# Fitting a nanobody to a SCO4402 family protein

How can one binder cover exposed hydrophobic side chains while also satisfying the carboxylates and loop backbone beside them? This is the problem posed by a largely helical site on a SCO4402 family protein from the Brucella/Ochrobactrum group.

Target sequence: MINNDLKYPSMREELLRSLLELSDPEYQRNKWLPENSSNGVPESNLDYSVHFLFDDTSLSTSPEKCIGWFLKDECEAKLVFEVSQRLSDIFMKYGTELEDRDYIQLPEWVDVVRKAKFAYDAIK

Starting nanobody: QVQLVESGGGLVQPGGRLRLSCAASGFILIFYTMQWYRQSPGTERELVAAITGVEGTTDYGDSVKGRFTISRDNAKTTVYLEMNSLKPEDTATYYCSATLRRREYWGRGTQVTVSS

Structure prediction before any mutation:
């Protein structure tokens, strides 16, 4: 299935943005944190990706339902699901209310970064 | 798609009991702070009860403390409000809400009327 056959190609671009941001610790440090923003307002945040994966789409619960809409196949669905599972593991252990700076410093955060990079490279 | 559907409202006499349910779909319930609010005509919405996500810590409005109990069943993706010793001033539309990291979802509400 090629990209122009997908029902929601703009959602695929939103997915790729989320995966790219999650895969890039330097971007997270520089663009998510208010203390590193020139005007105190960060350019992005963790919440964008959390809501895209957990409540704007079914990617964290039933990723196969996105096949044909903005995912091409089961391989892509599994890879994105794994990203959401690494985030779920962190939320179960540490809660959902930490600041972005605290999440990106967790030892488990490397697993989110690694899975996001793998998914991004496969989907881009 | 996130959906919250309340049920269990109705007409009950003072001193009576009701159990409200909020059926949730489209998200992983344990990650959300779930809340019950109520509103009578001409008033502001009032927080009735809350249960926090993973920790499950509960909180209540002063006017219902000791009479109402919030709980959840993560397997059924449902939140409950057990309402005991109901008073006429509990008459309101009761709303379920779900909040995760500043994103907020609301149900349509269910009517509770406490009258003789």
């Amino acid at each position: 299935m090629i990209n122009n056959d997908l029902k929601y190609p703009s959602m695929r671009e939103e997915l790729l943005r989320s995966l790219l941001e999650l895969s890039d610790p330097e971007y997270q440090r520089n663009k998510w944190l208010p203390e590193n923003s020139s005007n105190g307002v960060p350019e992005s945040n963790l919440d964008y990706s959390v809501h895209f994966l957990f409540d704007d789409t079914s990617l964290s619960t039933s990723p196969e339902k996105c096949i044909g809409w903005f995912l091409k196949d089961e391989c892509e669905a599994k890879l994105v699901f794994e990203v959401s599972q690494r985030l779920s593991d962190i939320f179960m252990k540490y809660g959902t209310e930490l600041e972005d700076r605290d999440y990106i410093q967790l030892p488990e955060w490397v697993d989110v970064v690694r899975k996001a990079k793998f998914a991004y490279d496969a989907i881009k | 798609q996130v959906q919250l559907v309340e049920s269990g409202g109705g007409l009950v006499q003072p001193g009576g009991r009701l159990r409200l349910s909020c059926a949730a779909s489209g998200f992983i319930l344990i990650f959300y702070t779930m809340q019950w609010y109520r509103q009578s005509p001409g008033t502001e919405r009032e927080l009735v009860a809350a249960i926090t996500g993973v920790e499950g810590t509960t909180d209540y409005g002063d006017s219902v403390k000791g009479r109402f109990t919030i709980s959840r069943d993560n397997a059924k993706t449902t939140v409950y409000l057990e309402m005991n010793s109901l008073k006429p001033e509990d008459t309101a539309t009761y709303y379920c809400s779900a909040t995760l990291r500043r994103r907020e979802y609301w149900g349509r509400g269910t009517q509770v009327t406490v009258s003789s």

All structures and binding effects here are computed, and none is measured. Each candidate carries one edit to the parent sequence, the best design so far. Residues are numbered sequentially along each chain, without an antibody numbering scheme.

## p.Ile28Thr

In the binder's CDR1, Ile28 rests against target Phe54 and Thr61. What does a smaller, polar threonine do here?

Predicted affinity decreases. Thr28 only grazes those residues and target Ser60. Binder Phe27 gains contact with target Asp55, but this apparently cannot replace the lost hydrophobic packing.

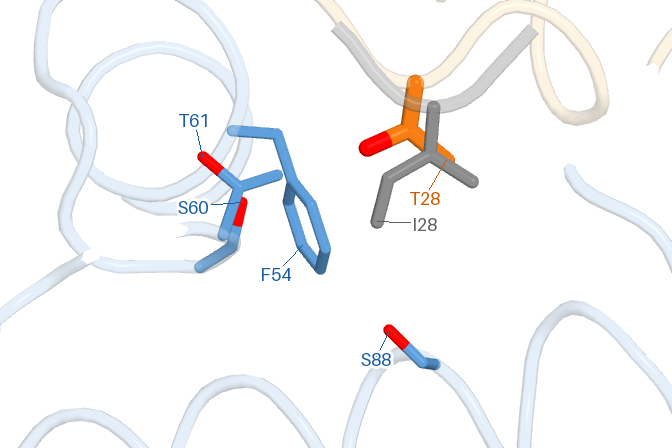
p.Ile28Thr near target Phe54, Ser60 and Thr61, with the old side chain gray, the new one orange and target residues blue. Each close-up shows one of several predicted models, with close polar atoms joined by dashes; some don't hold up in repeat predictions, and the text doesn't count them.

## p.Leu100Ile

Binder Leu100, in CDR3, touches target His51 and Thr96, and its backbone hydrogen-bonds to His51. How does its isomer compare?

The predicted effect is positive, and the edit joins the parent sequence. Ile100 keeps Thr96 and gives up His51. The benefit may be indirect: the backbones of binder Phe31 and Arg101 gain hydrogen bonds to target Thr96 and Glu97, respectively, and binder Tyr32 settles against target Asp55.

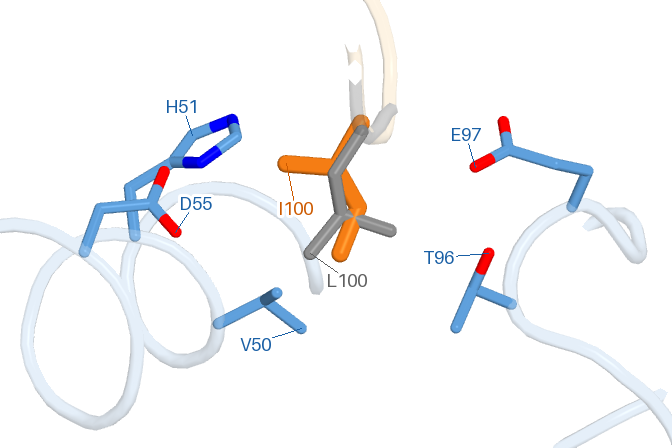
p.Leu100Ile beside target Val50, His51 and Thr96.

## p.Phe31Glu

CDR1's Phe31 nestles among target Phe54, Ser88, Phe91, Met92 and Thr96. What happens with glutamate?

Predicted affinity decreases sharply, and the candidate has no reliable modelled pose. Burying a carboxylate in this largely nonpolar pocket is probably costly.

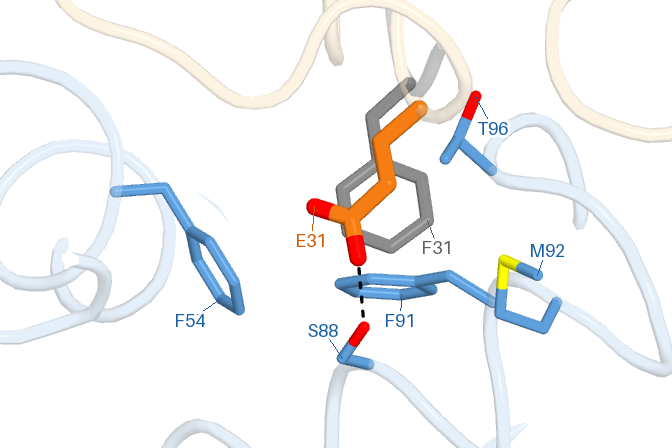
p.Phe31Glu among target Phe54, Phe91 and Met92.

## p.Gly53Asn

Gly53 in CDR2 makes no consistent target contact. Does adding an amide side chain matter?

Predicted affinity increases, and this candidate becomes the parent sequence. Asn53 hydrogen-bonds to both the backbone and side chain of target Thr96, plausibly using polar partners that glycine cannot reach.

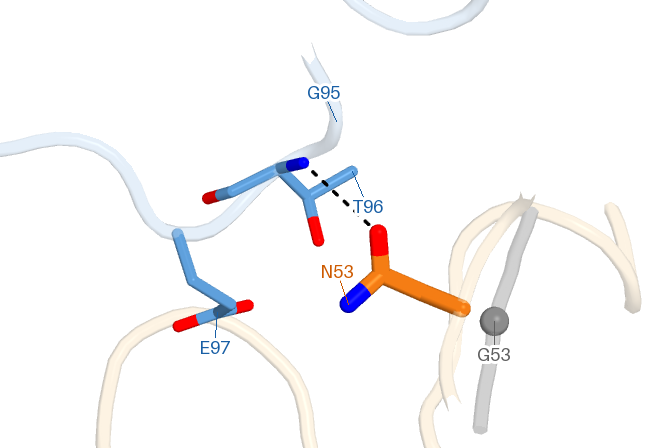
p.Gly53Asn beside target Gly95, Thr96 and Glu97.

## p.Phe31Ile

Can isoleucine, also hydrophobic, stand in for binder Phe31 in the pocket around target Phe54, Phe91 and Met92?

The predicted effect is strongly negative. Ile31 reaches only Phe54, and other contacts disappear, including binder Asn53's bond to the target Thr96 backbone. Together with the glutamate result, this suggests that the pocket needs a broad ring as well as nonpolar character.

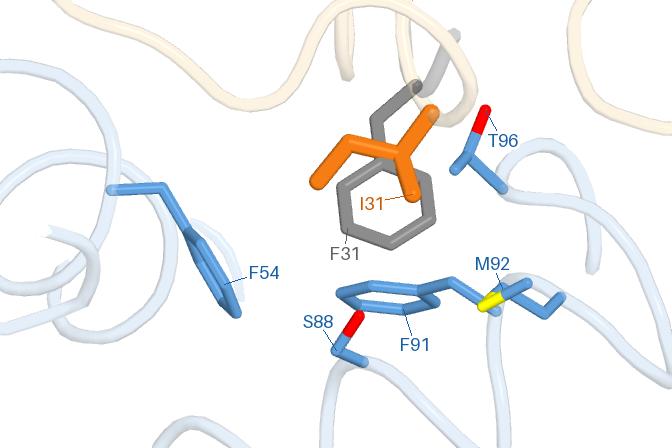
p.Phe31Ile with target Phe54, Phe91, Met92 and Thr96.

## p.Val54Pro

CDR2's Val54 leans on target Met92. What follows when proline takes its place?

Predicted affinity falls steeply. Pro54 still touches Met92, but binder Asn53 loses its bond to the target Thr96 backbone. Proline's ring may force an unsuitable loop shape.

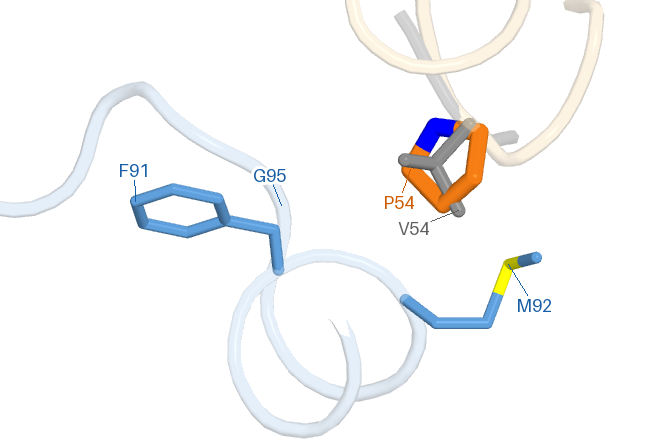
p.Val54Pro near target Phe91, Met92 and Gly95.

## p.Arg101Asn

CDR3's Arg101 forms salt bridges with target Asp47 and Asp100, lies against Asp47 and Val50, and hydrogen-bonds to the target backbone at Thr96 and Leu98. Its own backbone bonds to target His51 and Glu97. How does asparagine fare?

The predicted effect is large and negative, with no dependable pose. A short, neutral amide probably cannot span this network, and it cannot form salt bridges.

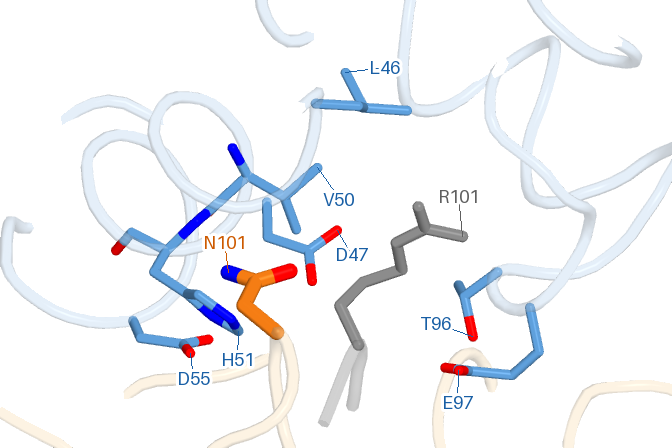
p.Arg101Asn laid onto the parent pose, near target Asp47, Val50, His51 and Thr96.

## p.Arg101Lys

Binder Arg101 engages two target aspartates and the loop backbone. What changes with lysine, which shares its charge?

Predicted affinity decreases greatly. Lys101 retains both salt bridges and the other contacts, except the bond to the target Thr96 backbone. Arginine's flat guanidinium group, which donates hydrogen bonds in several directions, seems to matter beyond its charge.

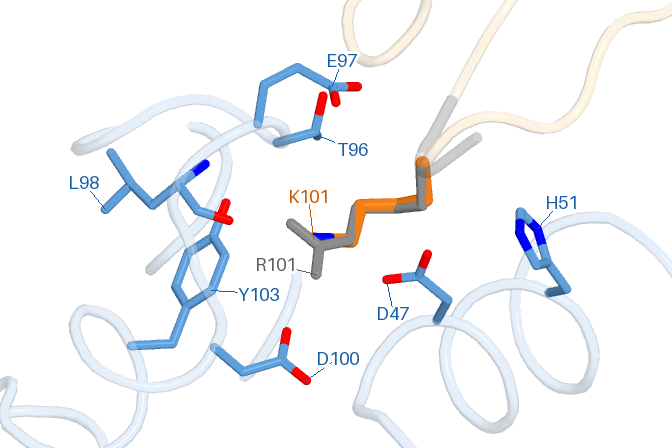
p.Arg101Lys with target Asp47, Thr96, Leu98 and Asp100.

## p.Arg101Trp

Tryptophan is large and flat and can donate a hydrogen bond. Can it take over from binder Arg101 between the target's Asp47, Asp100 and loop backbone?

A strongly negative effect is predicted, and the binder's placement becomes uncertain. The rigid, neutral indole likely matches neither arginine's charge nor its bonding geometry.

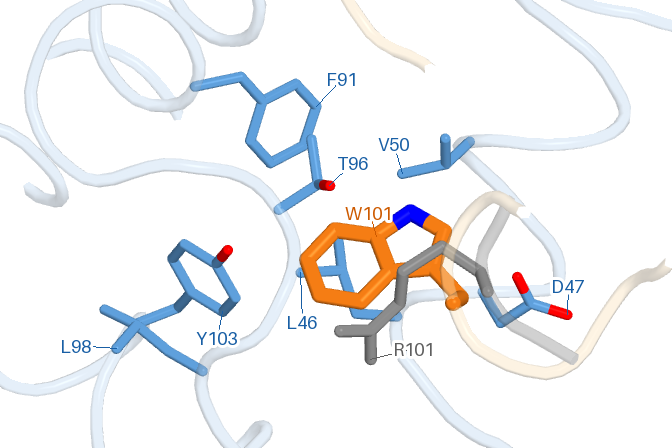
p.Arg101Trp near target Asp47, Val50, Thr96 and Leu98.

## p.Val54Ala

What comes of trimming binder Val54, which contacts target Met92, to alanine?

The result is a large decrease in predicted affinity. Ala54 has no persistent target contact, and binder Asn53 loses its bond to the target Thr96 backbone, as it does with proline. Valine may help position its neighbor.

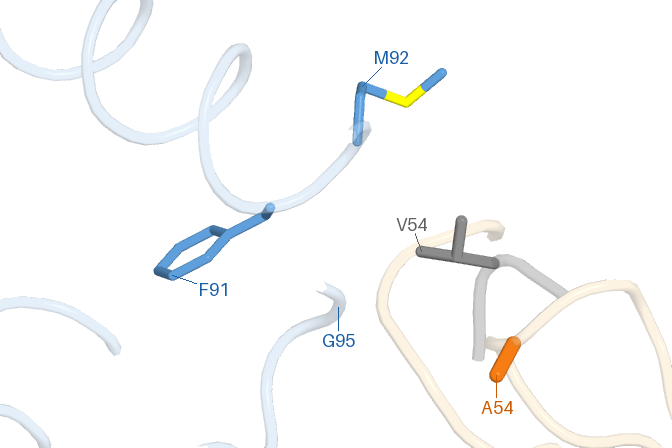
p.Val54Ala beside target Phe91, Met92 and Gly95.

## p.Asn53Gln

Binder Asn53 hydrogen-bonds to the backbone and side chain of target Thr96. What does glutamine's extra methylene do?

Predicted affinity increases, and Gln53 replaces Asn53 in the parent sequence. It keeps those bonds and lies along target Gly95, Thr96 and Glu97, so the longer reach probably improves the fit. Binder Gln1 and Tyr32 also gain hydrogen bonds to the target backbone at Asp55 and Phe54, respectively.

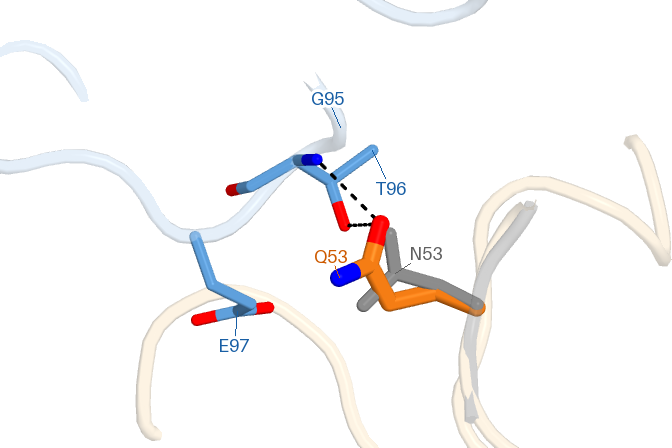
p.Asn53Gln alongside target Gly95, Thr96 and Glu97.

## p.Arg103His

CDR3's Arg103 touches target His51 and forms a salt bridge with target Asp56. How does histidine compare?

Its predicted effect is strongly negative. His103 contacts and hydrogen-bonds to His51, but the salt bridge goes, as do hydrogen bonds from binder Tyr32 to target Phe54 and binder Arg101 to His51. Shorter and mostly neutral, histidine is probably a poor partner for Asp56.

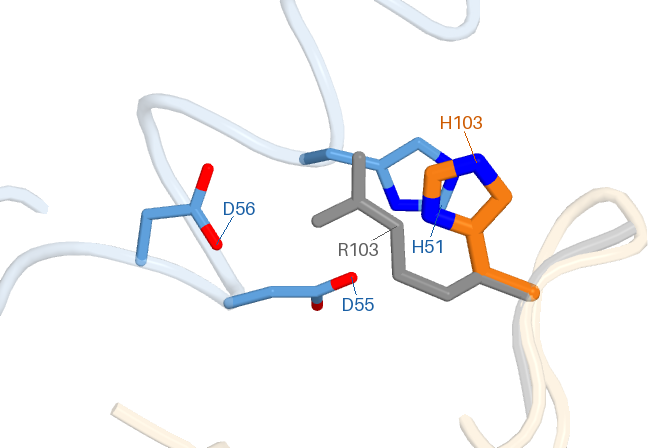
p.Arg103His with target His51, Asp55 and Asp56.

## p.Tyr32Arg

CDR1's Tyr32 lies against target Asp55, hydrogen-bonding to it and to the target Phe54 backbone. What if arginine faces this acid?

Predicted affinity drops sharply, and no trustworthy pose emerges. A complementary charge apparently cannot replace the ring's shape.

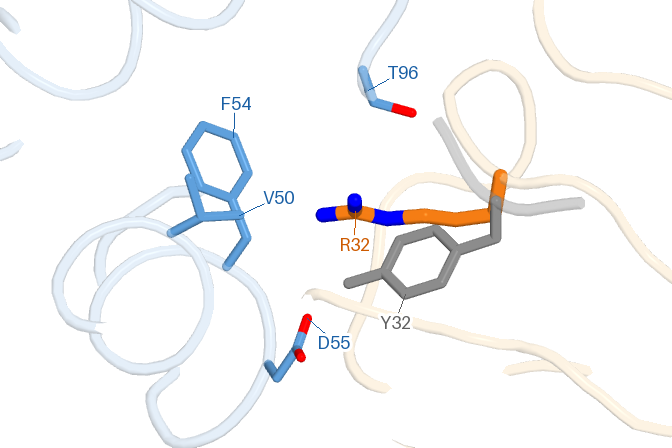
p.Tyr32Arg laid onto the parent pose, near target Phe54 and Asp55.

## p.Tyr32Phe

Phenylalanine lacks the hydroxyl with which binder Tyr32 can bond to target Phe54 and Asp55. What does removing it do?

Predicted affinity is essentially unchanged, and the parent sequence keeps tyrosine. Phe32 merely brushes Asp55, and binder Gln1 loses its backbone bond there. These hydrogen bonds appear to add little, perhaps because they only replace bonds to water.

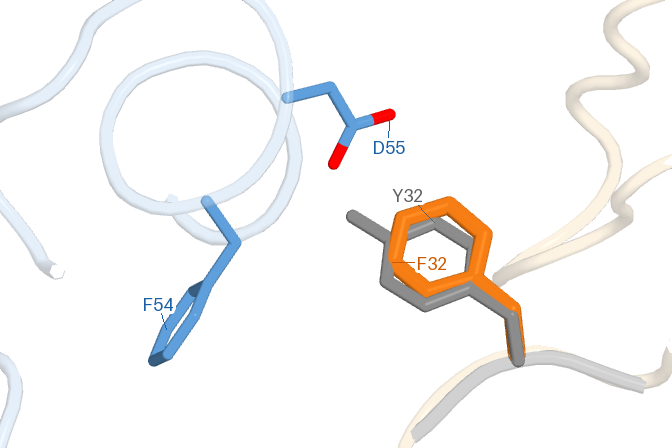
p.Tyr32Phe beside target Phe54 and Asp55.

## p.Tyr105Ala

Tyr105 in CDR3 both touches and hydrogen-bonds to target Asp55. How does the candidate fare with alanine?

The predicted effect is negative. Ala105 makes no lasting contact. New links, from the binder Ile100 backbone to target His51 and from binder Arg103 to Asp55, seem insufficient to compensate.

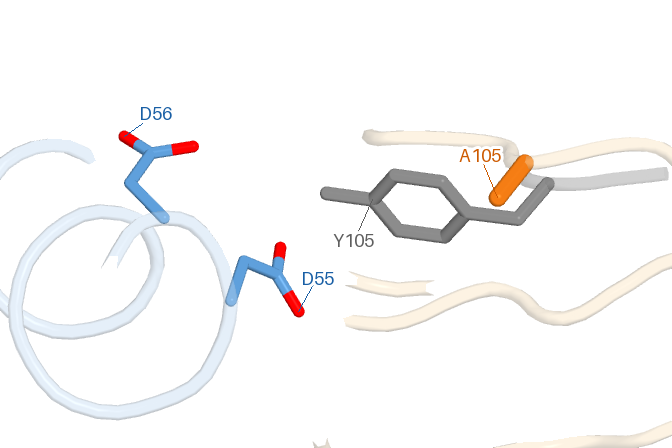
p.Tyr105Ala near target Asp55 and Asp56.

## p.Arg103Gln

Can polar, flexible glutamine serve where binder Arg103 meets target His51 and Asp56?

Predicted affinity decreases steeply. Gln103 stays against His51 but has no salt bridge, while binder Arg101 gains contact with target Thr96. As with histidine, the missing charge pair is the likely cause.

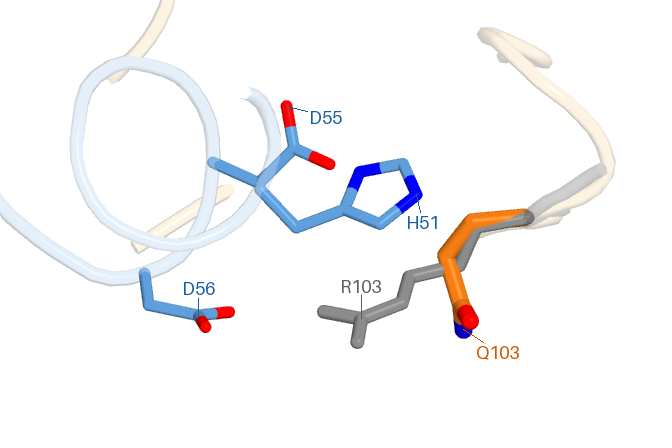
p.Arg103Gln beside target His51, Asp55 and Asp56.

## p.Ile100Met

Binder Ile100 now sits against target Val50 and Thr96. What does a longer, unbranched methionine change?

The predicted effect is about neutral, so isoleucine stays. Met100 adds contacts with target His51 and Phe91, and binder Arg103 gains a salt bridge to target Asp55. Losses by binder Gln1 and Tyr32 around target Phe54 and Asp55 may offset these gains.

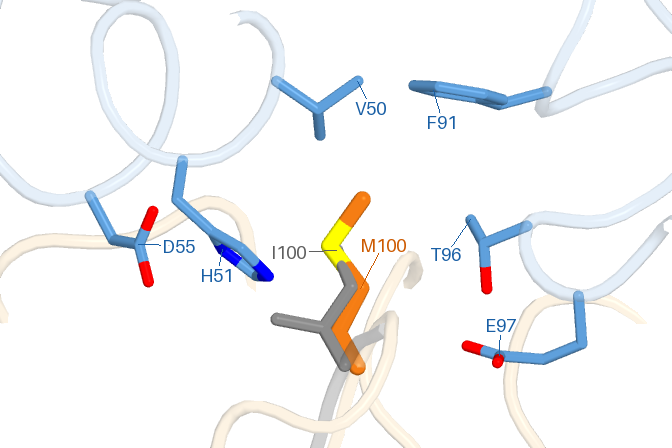
p.Ile100Met among target Val50, His51, Phe91 and Thr96.

## p.Tyr32Val

How does compact, nonpolar valine perform in place of binder Tyr32, against target Phe54 and Asp55?

A large negative effect is predicted, and the binding pose is unresolved. Since phenylalanine is tolerated while valine and arginine are not, the aromatic ring is probably the important feature.

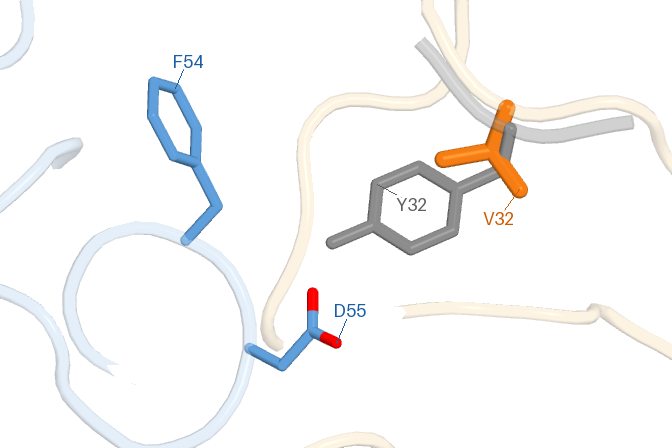
p.Tyr32Val laid onto the parent pose, beside target Phe54 and Asp55.

## p.Val54Trp

In the current parent sequence, binder Val54 only skims target Phe91, Met92 and Gly95. What happens with tryptophan's bulk?

Predicted affinity decreases greatly. Trp54 presses against all three, and binder Val2 and Gln53 gain hydrogen bonds. However, Gln53 loses contact with Gly95, and binder Gln1 and Tyr32 lose bonds to the target backbone. The contacts do not clearly explain so large a drop; valine may simply suit the loop's shape better than any replacement tried.

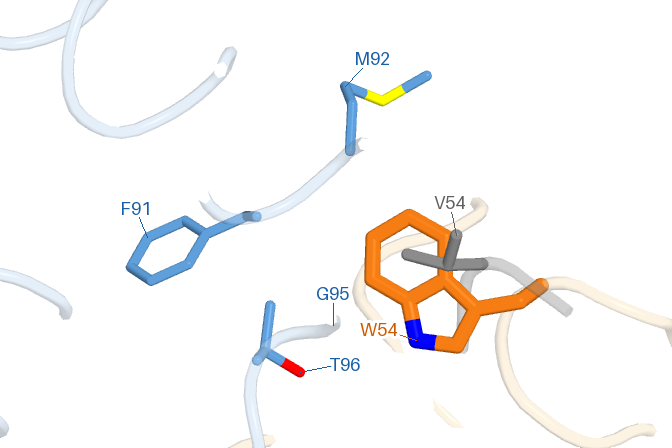
p.Val54Trp with target Phe91, Met92, Gly95 and Thr96.

## The resulting design

The best design carries p.Gly53Gln, reached through asparagine, and p.Leu100Ile. Its predicted affinity is far higher than the starting nanobody's, and its interface is modelled with confidence.

Final nanobody: QVQLVESGGGLVQPGGRLRLSCAASGFILIFYTMQWYRQSPGTERELVAAITQVEGTTDYGDSVKGRFTISRDNAKTTVYLEMNSLKPEDTATYYCSATIRRREYWGRGTQVTVSS

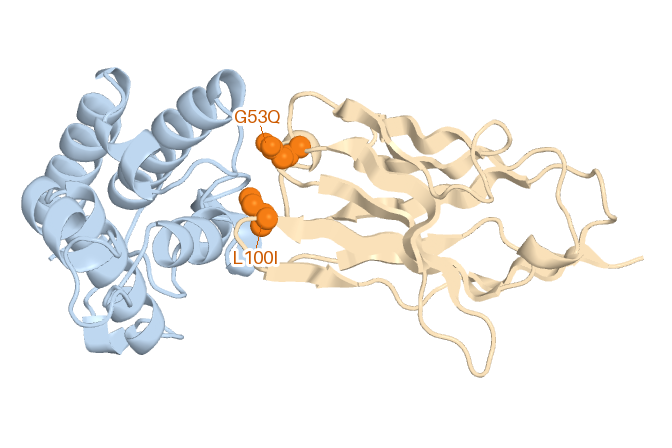
The whole final complex, with the target pale blue, the binder pale orange and side chains that differ from the start as orange spheres.

## What this target wants from a binder

The predictions favor an interface carried by aromatic rings and arginines. Binder Phe31 fills the pocket around target Phe54, Phe91 and Met92, while Tyr105 and either tyrosine or phenylalanine at binder position 32 face target Asp55. Binder Arg101 engages target Asp47, Asp100 and the loop backbone, and binder Arg103 pairs with target Asp56.

Around these binder anchors, the predictions favor glutamine at 53 to reach the target's Thr96 loop, isoleucine or methionine at 100, isoleucine at 28 and valine at 54. They disfavor removing these rings, neutralizing either arginine, substituting even lysine at 101, placing threonine at 28, or shrinking, enlarging or rigidifying position 54.